# Antibody design against a Micromonospora AP2 domain-containing protein

The binder, an antibody Fv, covered a surface of this Micromonospora AP2 domain-containing protein made up of strands, neighbouring loops and part of a helix. All structures and binding effects described here were computed, not measured.

Target sequence: MRIERHWWNGDRSLRGRRDVYIRTDGQRWEVEAQTGGIAGRSKLHPCPGRASAEILADAWRGGRPEWREVVA

Starting Fv: VH: EVQLVESGGGLVQPGGSLRLSCAASGFTIRDYYIHWVRQAPGKGLEWVAYIDTEIGLKSYADSVKGRFTISADTSKNTAYLQMNSLRAEDTAVYYCARGHAERVGGKTRYTLSSMAYWGQGTLVTVSS VL: DIQMTQSPSSLSASVGDRVTITCRASQSISDYLAWYQQKPGKAPKLLIYSADNLQSGVPSRFSGSRSGTDFTLTISSLQPEDFATYYCQQGSSSRFTFGQGTKVEIK

Structure prediction before any mutation:
Amino acid sequence: MRIERHWWNGDRSLRGRRDVYIRTDGQRWEVEAQTGGIAGRSKLHPCPGRASAEILADAWRGGRPEWREVVA
Amino acid sequence: EVQLVESGGGLVQPGGSLRLSCAASGFTIRDYYIHWVRQAPGKGLEWVAYIDTEIGLKSYADSVKGRFTISADTSKNTAYLQMNSLRAEDTAVYYCARGHAERVGGKTRYTLSSMAYWGQGTLVTVSS
Amino acid sequence: DIQMTQSPSSLSASVGDRVTITCRASQSISDYLAWYQQKPGKAPKLLIYSADNLQSGVPSRFSGSRSGTDFTLTISSLQPEDFATYYCQQGSSSRFTFGQGTKVEIK
């Protein structure tokens, strides 16, 4: 599935880095919460549509303004 | 062998409080959603709450919001349900359950629609 | 909240019968629908996840399908151990709801 949106928390430490992705193939949607960068752990959470994915991704960012969107 | 064991149920008066525990073994609760689901005598299933302790995500059914608090202690591999301001309609068997997941390439994929492992339940009776 | 309308509320069937139970969601839930079996005094057991995926260890006579917001659990040839109550359950991102249940009885 392709990345639709991607944020990270700006924390460059090995254990503090958090990333949130919205991924889709056009029909299925999921949010990925990644702890510790690409080599870290991930949780993949399927969603019924874009609106639900946006809500979950925002909840996983905890409403914190420090999160930075990664532009393709 | 994945296991979940609920405890802490009992008889309590309306307005009282109870704390339920869900002791997990065979997996690390940090890696999964943990749910509470209840069933009133002779009735169907009602979802109550879930927690993800790694991210701090929680969600509650409207019927319990503001009265119940879900929490976890990852060092004890145990989830909790603090139930305050109890009402007669809270009388039920309370189950804890682990969300269904598949492990693919070092990642865990949750299936939101499912709870794969359940405890035996603990009975809470709210009566005068 | 998303309502799950499950039908029928009960049915009677004989061993070997094909049994079909239906759930309808009040709005789109994609394929995020599960089916559970529950016997008296026991916790529910997951049968089907993501609408049509068979849980590990569940007999192949159980199957699920989806058409829009209508979901179906089928037992192709009912066995004595299949007499139980069945629930559907939706799990959109923040809230979960169960159907009312379908009791499958012998005869």

Numbering runs sequentially along each chain, without an antibody scheme. At the start, acidic residues in heavy-chain CDR-H1 and CDR-H2 paired with target R41 and K43, and CDR-H2 also leaned on target W60. CDR-H3 made backbone hydrogen bonds to target S42 and L44, while light-chain CDR-L1 covered target P46 to P48. Each design was built on, and compared with, the best one so far, called the template.

## 1. Heavy-chain Y32I and L112Y, light-chain S30W

This triple variant's predicted grip was no tighter or looser than the template's. Heavy-chain I32 only grazed target K43, as tyrosine had, and heavy-chain Y112 kept leucine's contacts with target H45 and P46. Light-chain W30 reached target Q27 and R28 instead of P48. Gains and losses elsewhere may have cancelled, and the template stayed.

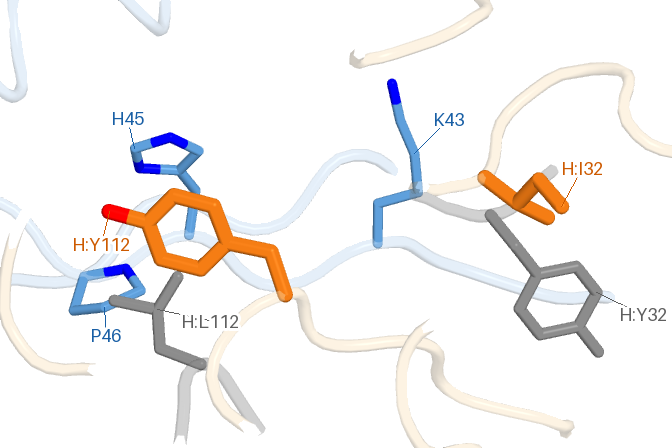
Heavy-chain L112Y and Y32I near target K43, H45 and P46, with old side chains gray, new ones orange and target residues blue. Only one of the repeated predictions is pictured each time, with dashes for its possible hydrogen bonds; the discussion ignores those that don't recur across predictions.

## 2. Heavy-chain R109L and L112I, light-chain Y32M

Modelled binding after these mutations was on par with the template's, and none was kept. Heavy-chain L109 still lay against target L44 but lost arginine's salt bridge to target E30. Heavy-chain I112 and light-chain M32 each retained only target P46. The salt bridge seemed dispensable in this combination.

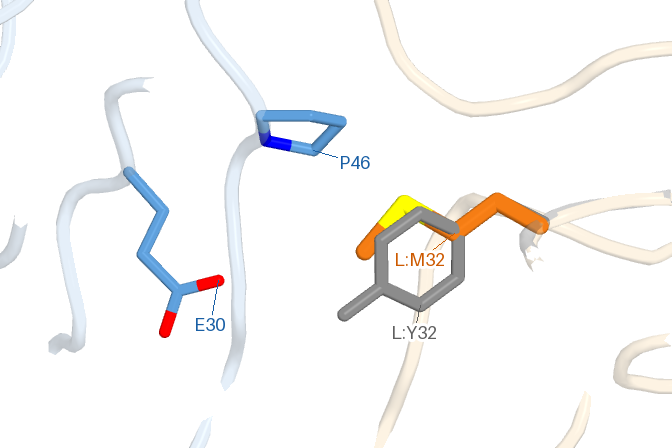
Light-chain Y32M with target E30 and P46.

## 3. Heavy-chain T111V

For T111V, predicted binding was steady. This CDR-H3 threonine had no consistent target contact, and swapping its hydroxyl for a methyl gave a nonpolar contact with target L44. That was too little to displace the template.

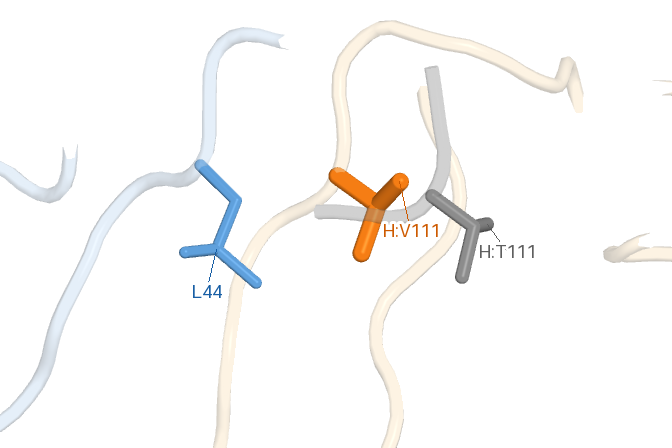
Heavy-chain T111V beside target L44.

## 4. Light-chain S92Y

S92Y reduced predicted target engagement and was dropped. The CDR-L3 serine had only brushed target P48, and the tyrosine variant could not be placed reliably on the target. The ring may have been too bulky for that space.

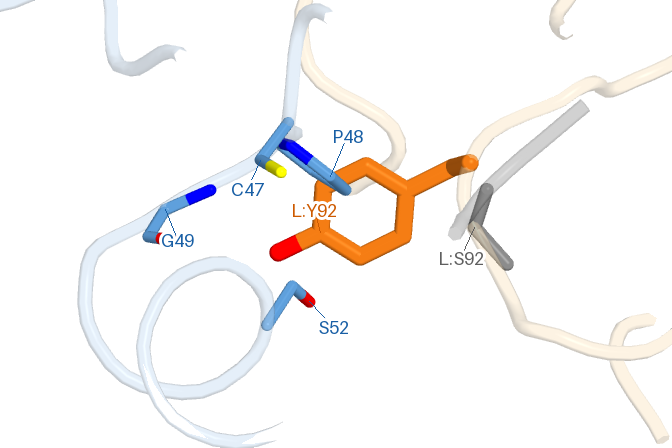
Light-chain S92Y, overlaid on the template's pose, with target C47, P48, G49 and S52.

## 5. Heavy-chain Y110P

The Y110P variant's predicted grip was looser, and it was discarded. The CDR-H3 tyrosine had rested on target K43 and hydrogen-bonded to target L44, backbone to backbone. With proline, the binding mode became uncertain. Proline lacks an amide hydrogen and restricts the backbone, which probably disrupted that pairing.

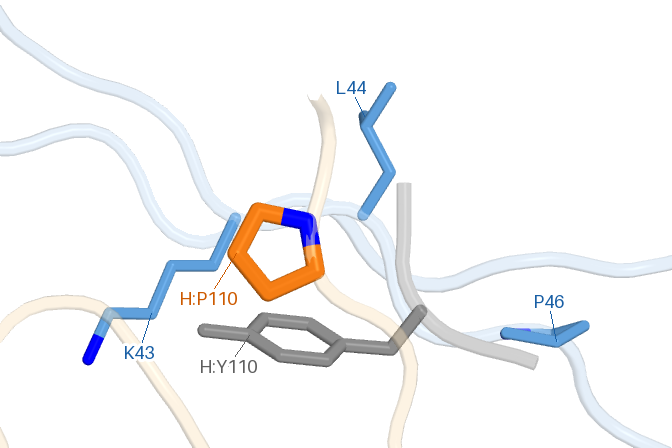
Heavy-chain Y110P, overlaid on the template's pose, with target K43, L44 and P46.

## 6. Heavy-chain Y33K

Computed binding after Y33K was worse, so tyrosine stayed. Its ring in CDR-H1 had both contacted and hydrogen-bonded to target H45, whereas lysine yielded no dependable placement. A flexible cation was plausibly a poor substitute beside an already basic strand.

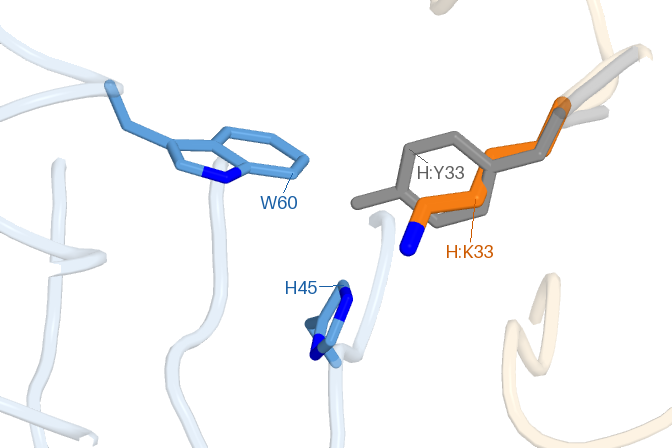
Heavy-chain Y33K with target H45 and W60.

## 7. Heavy-chain D52N and I55L, light-chain S93E

For this combination, predicted binding was lower, and the template stood. Heavy-chain D52 had formed a salt bridge with target K43, heavy-chain I55 had leaned on target W60, and light-chain S93 had skimmed target L56. The variant's position on the target was unresolved. Neutralizing the aspartate may have mattered, but no mutation could be singled out.

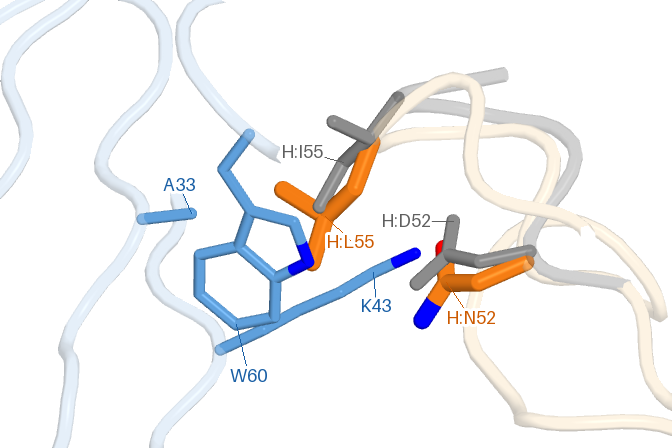
Heavy-chain I55L and D52N, overlaid on the template's pose, with target A33, K43 and W60.

## 8. Heavy-chain R30E, E54D and L57W

These mutations left modelled engagement comparable to the template's and were not retained. Heavy-chain E30 removed a positive charge near target R41 and preserved the backbone hydrogen bond to target K43. The shorter heavy-chain D54 bridged to R41 but no longer to K43. Heavy-chain W57 met target L56 and A59 in place of W60. Relieved repulsion may have offset the lost salt bridge.

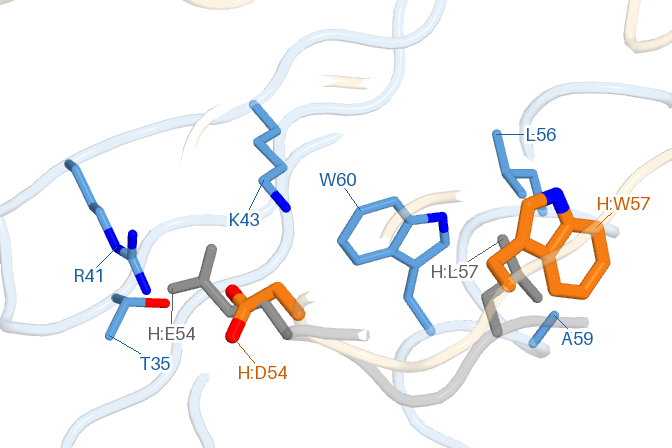
Heavy-chain E54D and L57W with target T35, R41, K43, L56, A59 and W60.

## 9. Heavy-chain D52P

The D52P variant's computed grip was looser, and it was set aside. Proline could not reproduce aspartate's salt bridge to target K43, and no trustworthy complex emerged. It may also have distorted CDR-H2, so lost charge need not have been the cause.

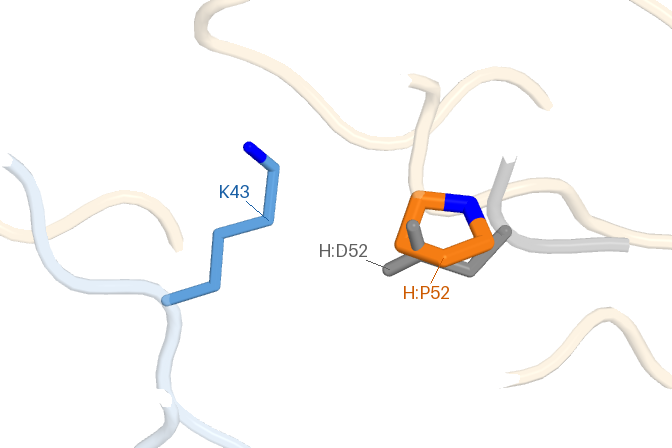
Heavy-chain D52P beside target K43.

## 10. Heavy-chain T111I

Predicted binding after T111I matched that of the template, which stayed. Like valine, isoleucine reached target L44 where threonine had made no lasting contact. Extra nonpolar surface here again seemed to buy little.

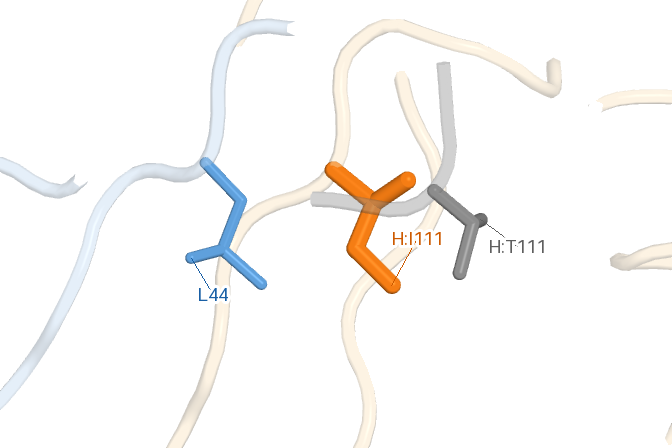
Heavy-chain T111I beside target L44.

## 11. Heavy-chain L57V

For L57V, modelled binding held steady, and leucine was kept. The shorter CDR-H2 side chain left target W60 and only brushed target L56 and A59. As in design 8, the hydrogen bond to target H45 passed from heavy-chain Y33 to Y50. Position 57 appeared tolerant of different sizes.

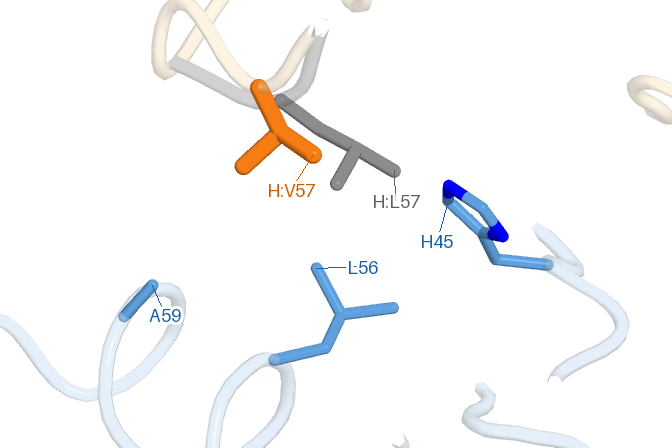
Heavy-chain L57V with target H45, L56 and A59.

## 12. Heavy-chain D52Y

D52Y improved predicted engagement and became the template. Tyrosine gave up the salt bridge to target K43, but lay against target H45 and W60 and hydrogen-bonded to H45. The binder shifted: heavy-chain D31 switched its salt bridge from target R41 to K43, and heavy-chain E54 lost R41. The new aromatic contacts apparently outweighed the losses, so acidity at position 52 was not essential.

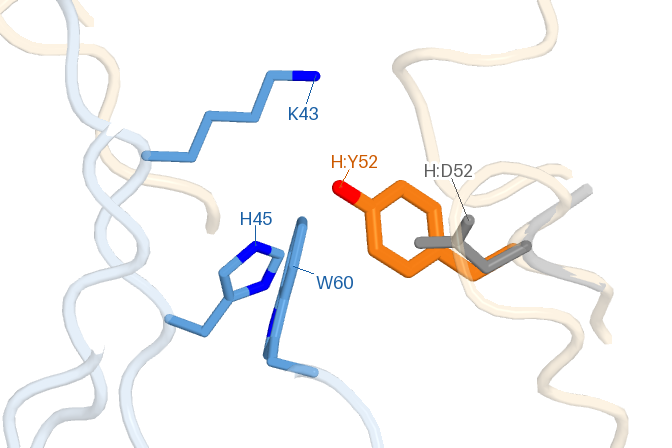
Heavy-chain D52Y with target K43, H45 and W60.

## 13. Heavy-chain Y110V

The Y110V variant's predicted grip was tighter, and it became the template. Valine retained tyrosine's contacts with target K43 and H45 and the backbone pairing with target L44. Heavy-chain D31 gained further contact with K43, while heavy-chain Y33 lost H45. These contacts did not clearly explain the gain. Unlike proline, valine keeps its amide hydrogen and favors an extended backbone, which may have steadied the pairing.

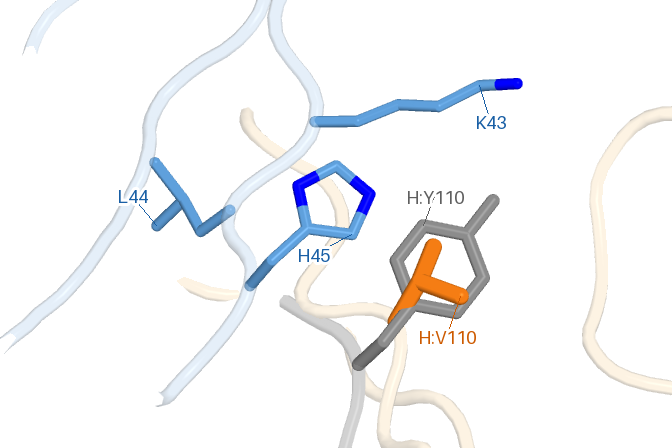
Heavy-chain Y110V with target K43, L44 and H45.

## 14. Heavy-chain Y52D, light-chain S30Y and R95P

Computed binding after these mutations was better, and all three entered the template. Heavy-chain D52 gave up target H45, recovered the salt bridge to target K43 and stayed against W60. Light-chain Y30, replacing a serine with no stable contact, lay along target Q27 and R28 and hydrogen-bonded to the Q27 backbone. Light-chain position 95 made no steady contact before or after.

The binder shifted again, returning heavy-chain D31 to target R41. The added light-chain foothold was a plausible contributor, but no mutation was isolated, so the result did not show that aspartate outperformed tyrosine at heavy-chain 52.

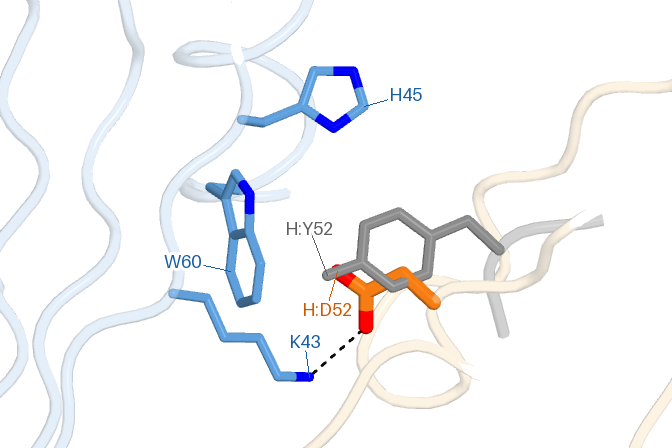
Heavy-chain Y52D with target K43, H45 and W60.

## 15. Heavy-chain R30H and I55L, light-chain Y32I

For this set, predicted binding was far lower, and it was rejected. Heavy-chain H30 kept the backbone hydrogen bond to target K43, and heavy-chain L55 still met target W60, though heavy-chain E54 lost that contact. Light-chain I32 retained target R28 but lost tyrosine's contact with P46 and hydrogen bond to target E30.

That loss was the most visible suspect, although methionine there had been tolerated in design 2, on an earlier template. I55L had also featured in design 7, so the blame could not be assigned.

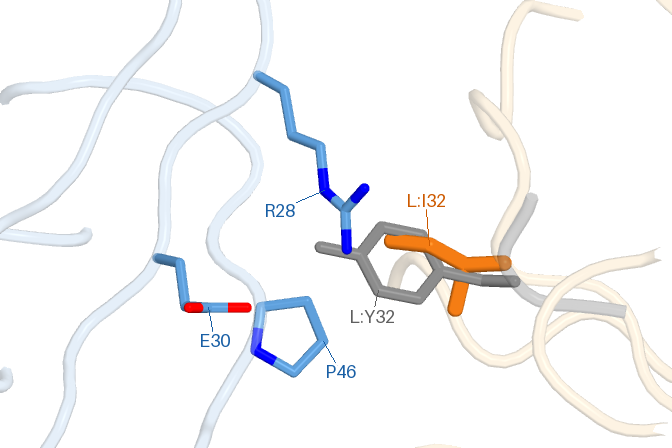
Light-chain Y32I with target R28, E30 and P46.

## 16. Heavy-chain L112K

L112K sharply reduced modelled engagement and was not kept. The CDR-H3 leucine had covered target H45 and P46, whereas lysine found no stable partner. The binder shifted, heavy-chain Y33 moved from target K43 and L44 to H45, and heavy-chain Y50 lost its hydrogen bond to H45. A charged side chain probably suited this ring-lined patch poorly.

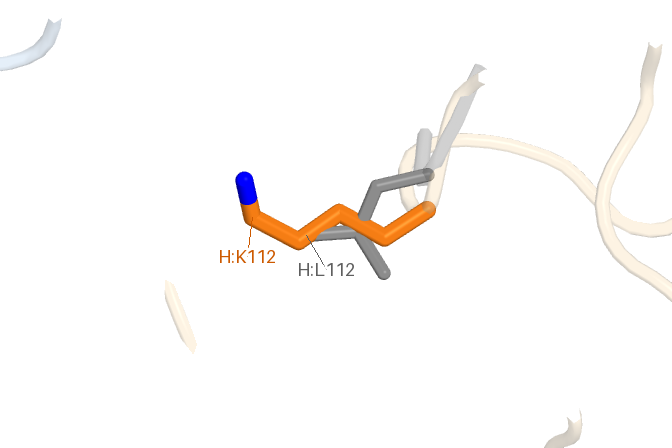
Heavy-chain L112K, with no target residue near enough to be drawn.

## 17. Heavy-chain L112Y

The L112Y variant's predicted grip was much looser, and the template remained. Tyrosine kept target H45 but lost P46. The binder shifted, and heavy-chain Y33 again left target K43 and L44. In design 1, the same mutation had kept both H45 and P46 without an overall penalty, so its fit probably depended on the surrounding residues and pose.

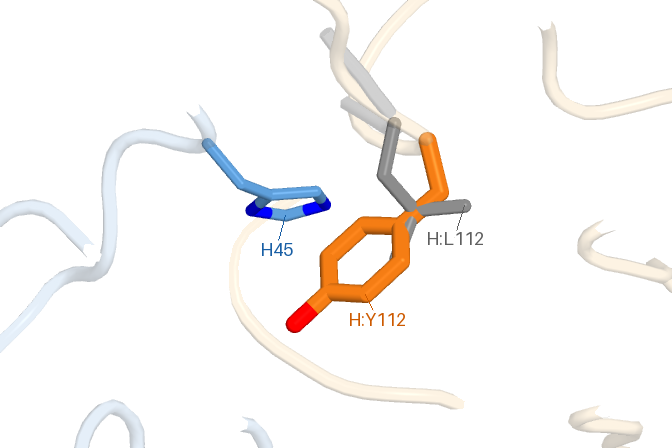
Heavy-chain L112Y beside target H45.

## The resulting antibody

Design 14 was the best overall, with a confidently modelled interface and far better predicted binding than the start. Its net mutations were heavy-chain Y110V and light-chain S30Y and R95P.

Final Fv: VH: EVQLVESGGGLVQPGGSLRLSCAASGFTIRDYYIHWVRQAPGKGLEWVAYIDTEIGLKSYADSVKGRFTISADTSKNTAYLQMNSLRAEDTAVYYCARGHAERVGGKTRVTLSSMAYWGQGTLVTVSS VL: DIQMTQSPSSLSASVGDRVTITCRASQSIYDYLAWYQQKPGKAPKLLIYSADNLQSGVPSRFSGSRSGTDFTLTISSLQPEDFATYYCQQGSSSPFTFGQGTKVEIK

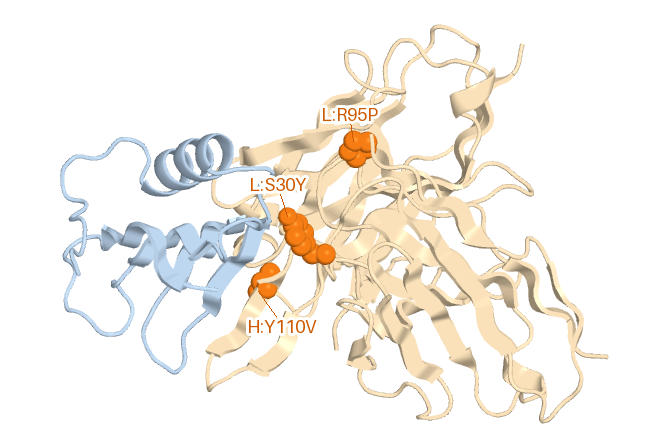
The final complex, with the target pale blue, the binder pale orange and side chains that differ from the start as orange spheres.

## What the predictions favored

The preferred interface centred on backbone pairing between heavy-chain 108 and 110 and the target's G40 to L44 stretch. Valine was favored at heavy-chain 110, and leucine at heavy-chain 112 over target H45 and P46. Every tested variant at 112 that lost P46 scored far lower in predicted binding.

Heavy-chain D31, D52 and E54 complemented target R41 and K43, although tyrosine also served at 52. Heavy-chain I55 supplied a nonpolar contact with target W60. Tyrosines offered both rings and hydroxyls: heavy-chain Y33 at target K43 and L44, heavy-chain Y50 at H45, and light-chain Y30 and Y32 across target Q27, R28, E30 and P46. Light-chain D31 paired with target R28.

The predictions disfavored proline at heavy-chain 52 or 110, lysine at heavy-chain 33 or 112, tyrosine at light-chain 92 and, in the final setting, tyrosine at heavy-chain 112. They offered no clear reward for varying the nonpolar side chain at heavy-chain 57 or adding one at heavy-chain 111.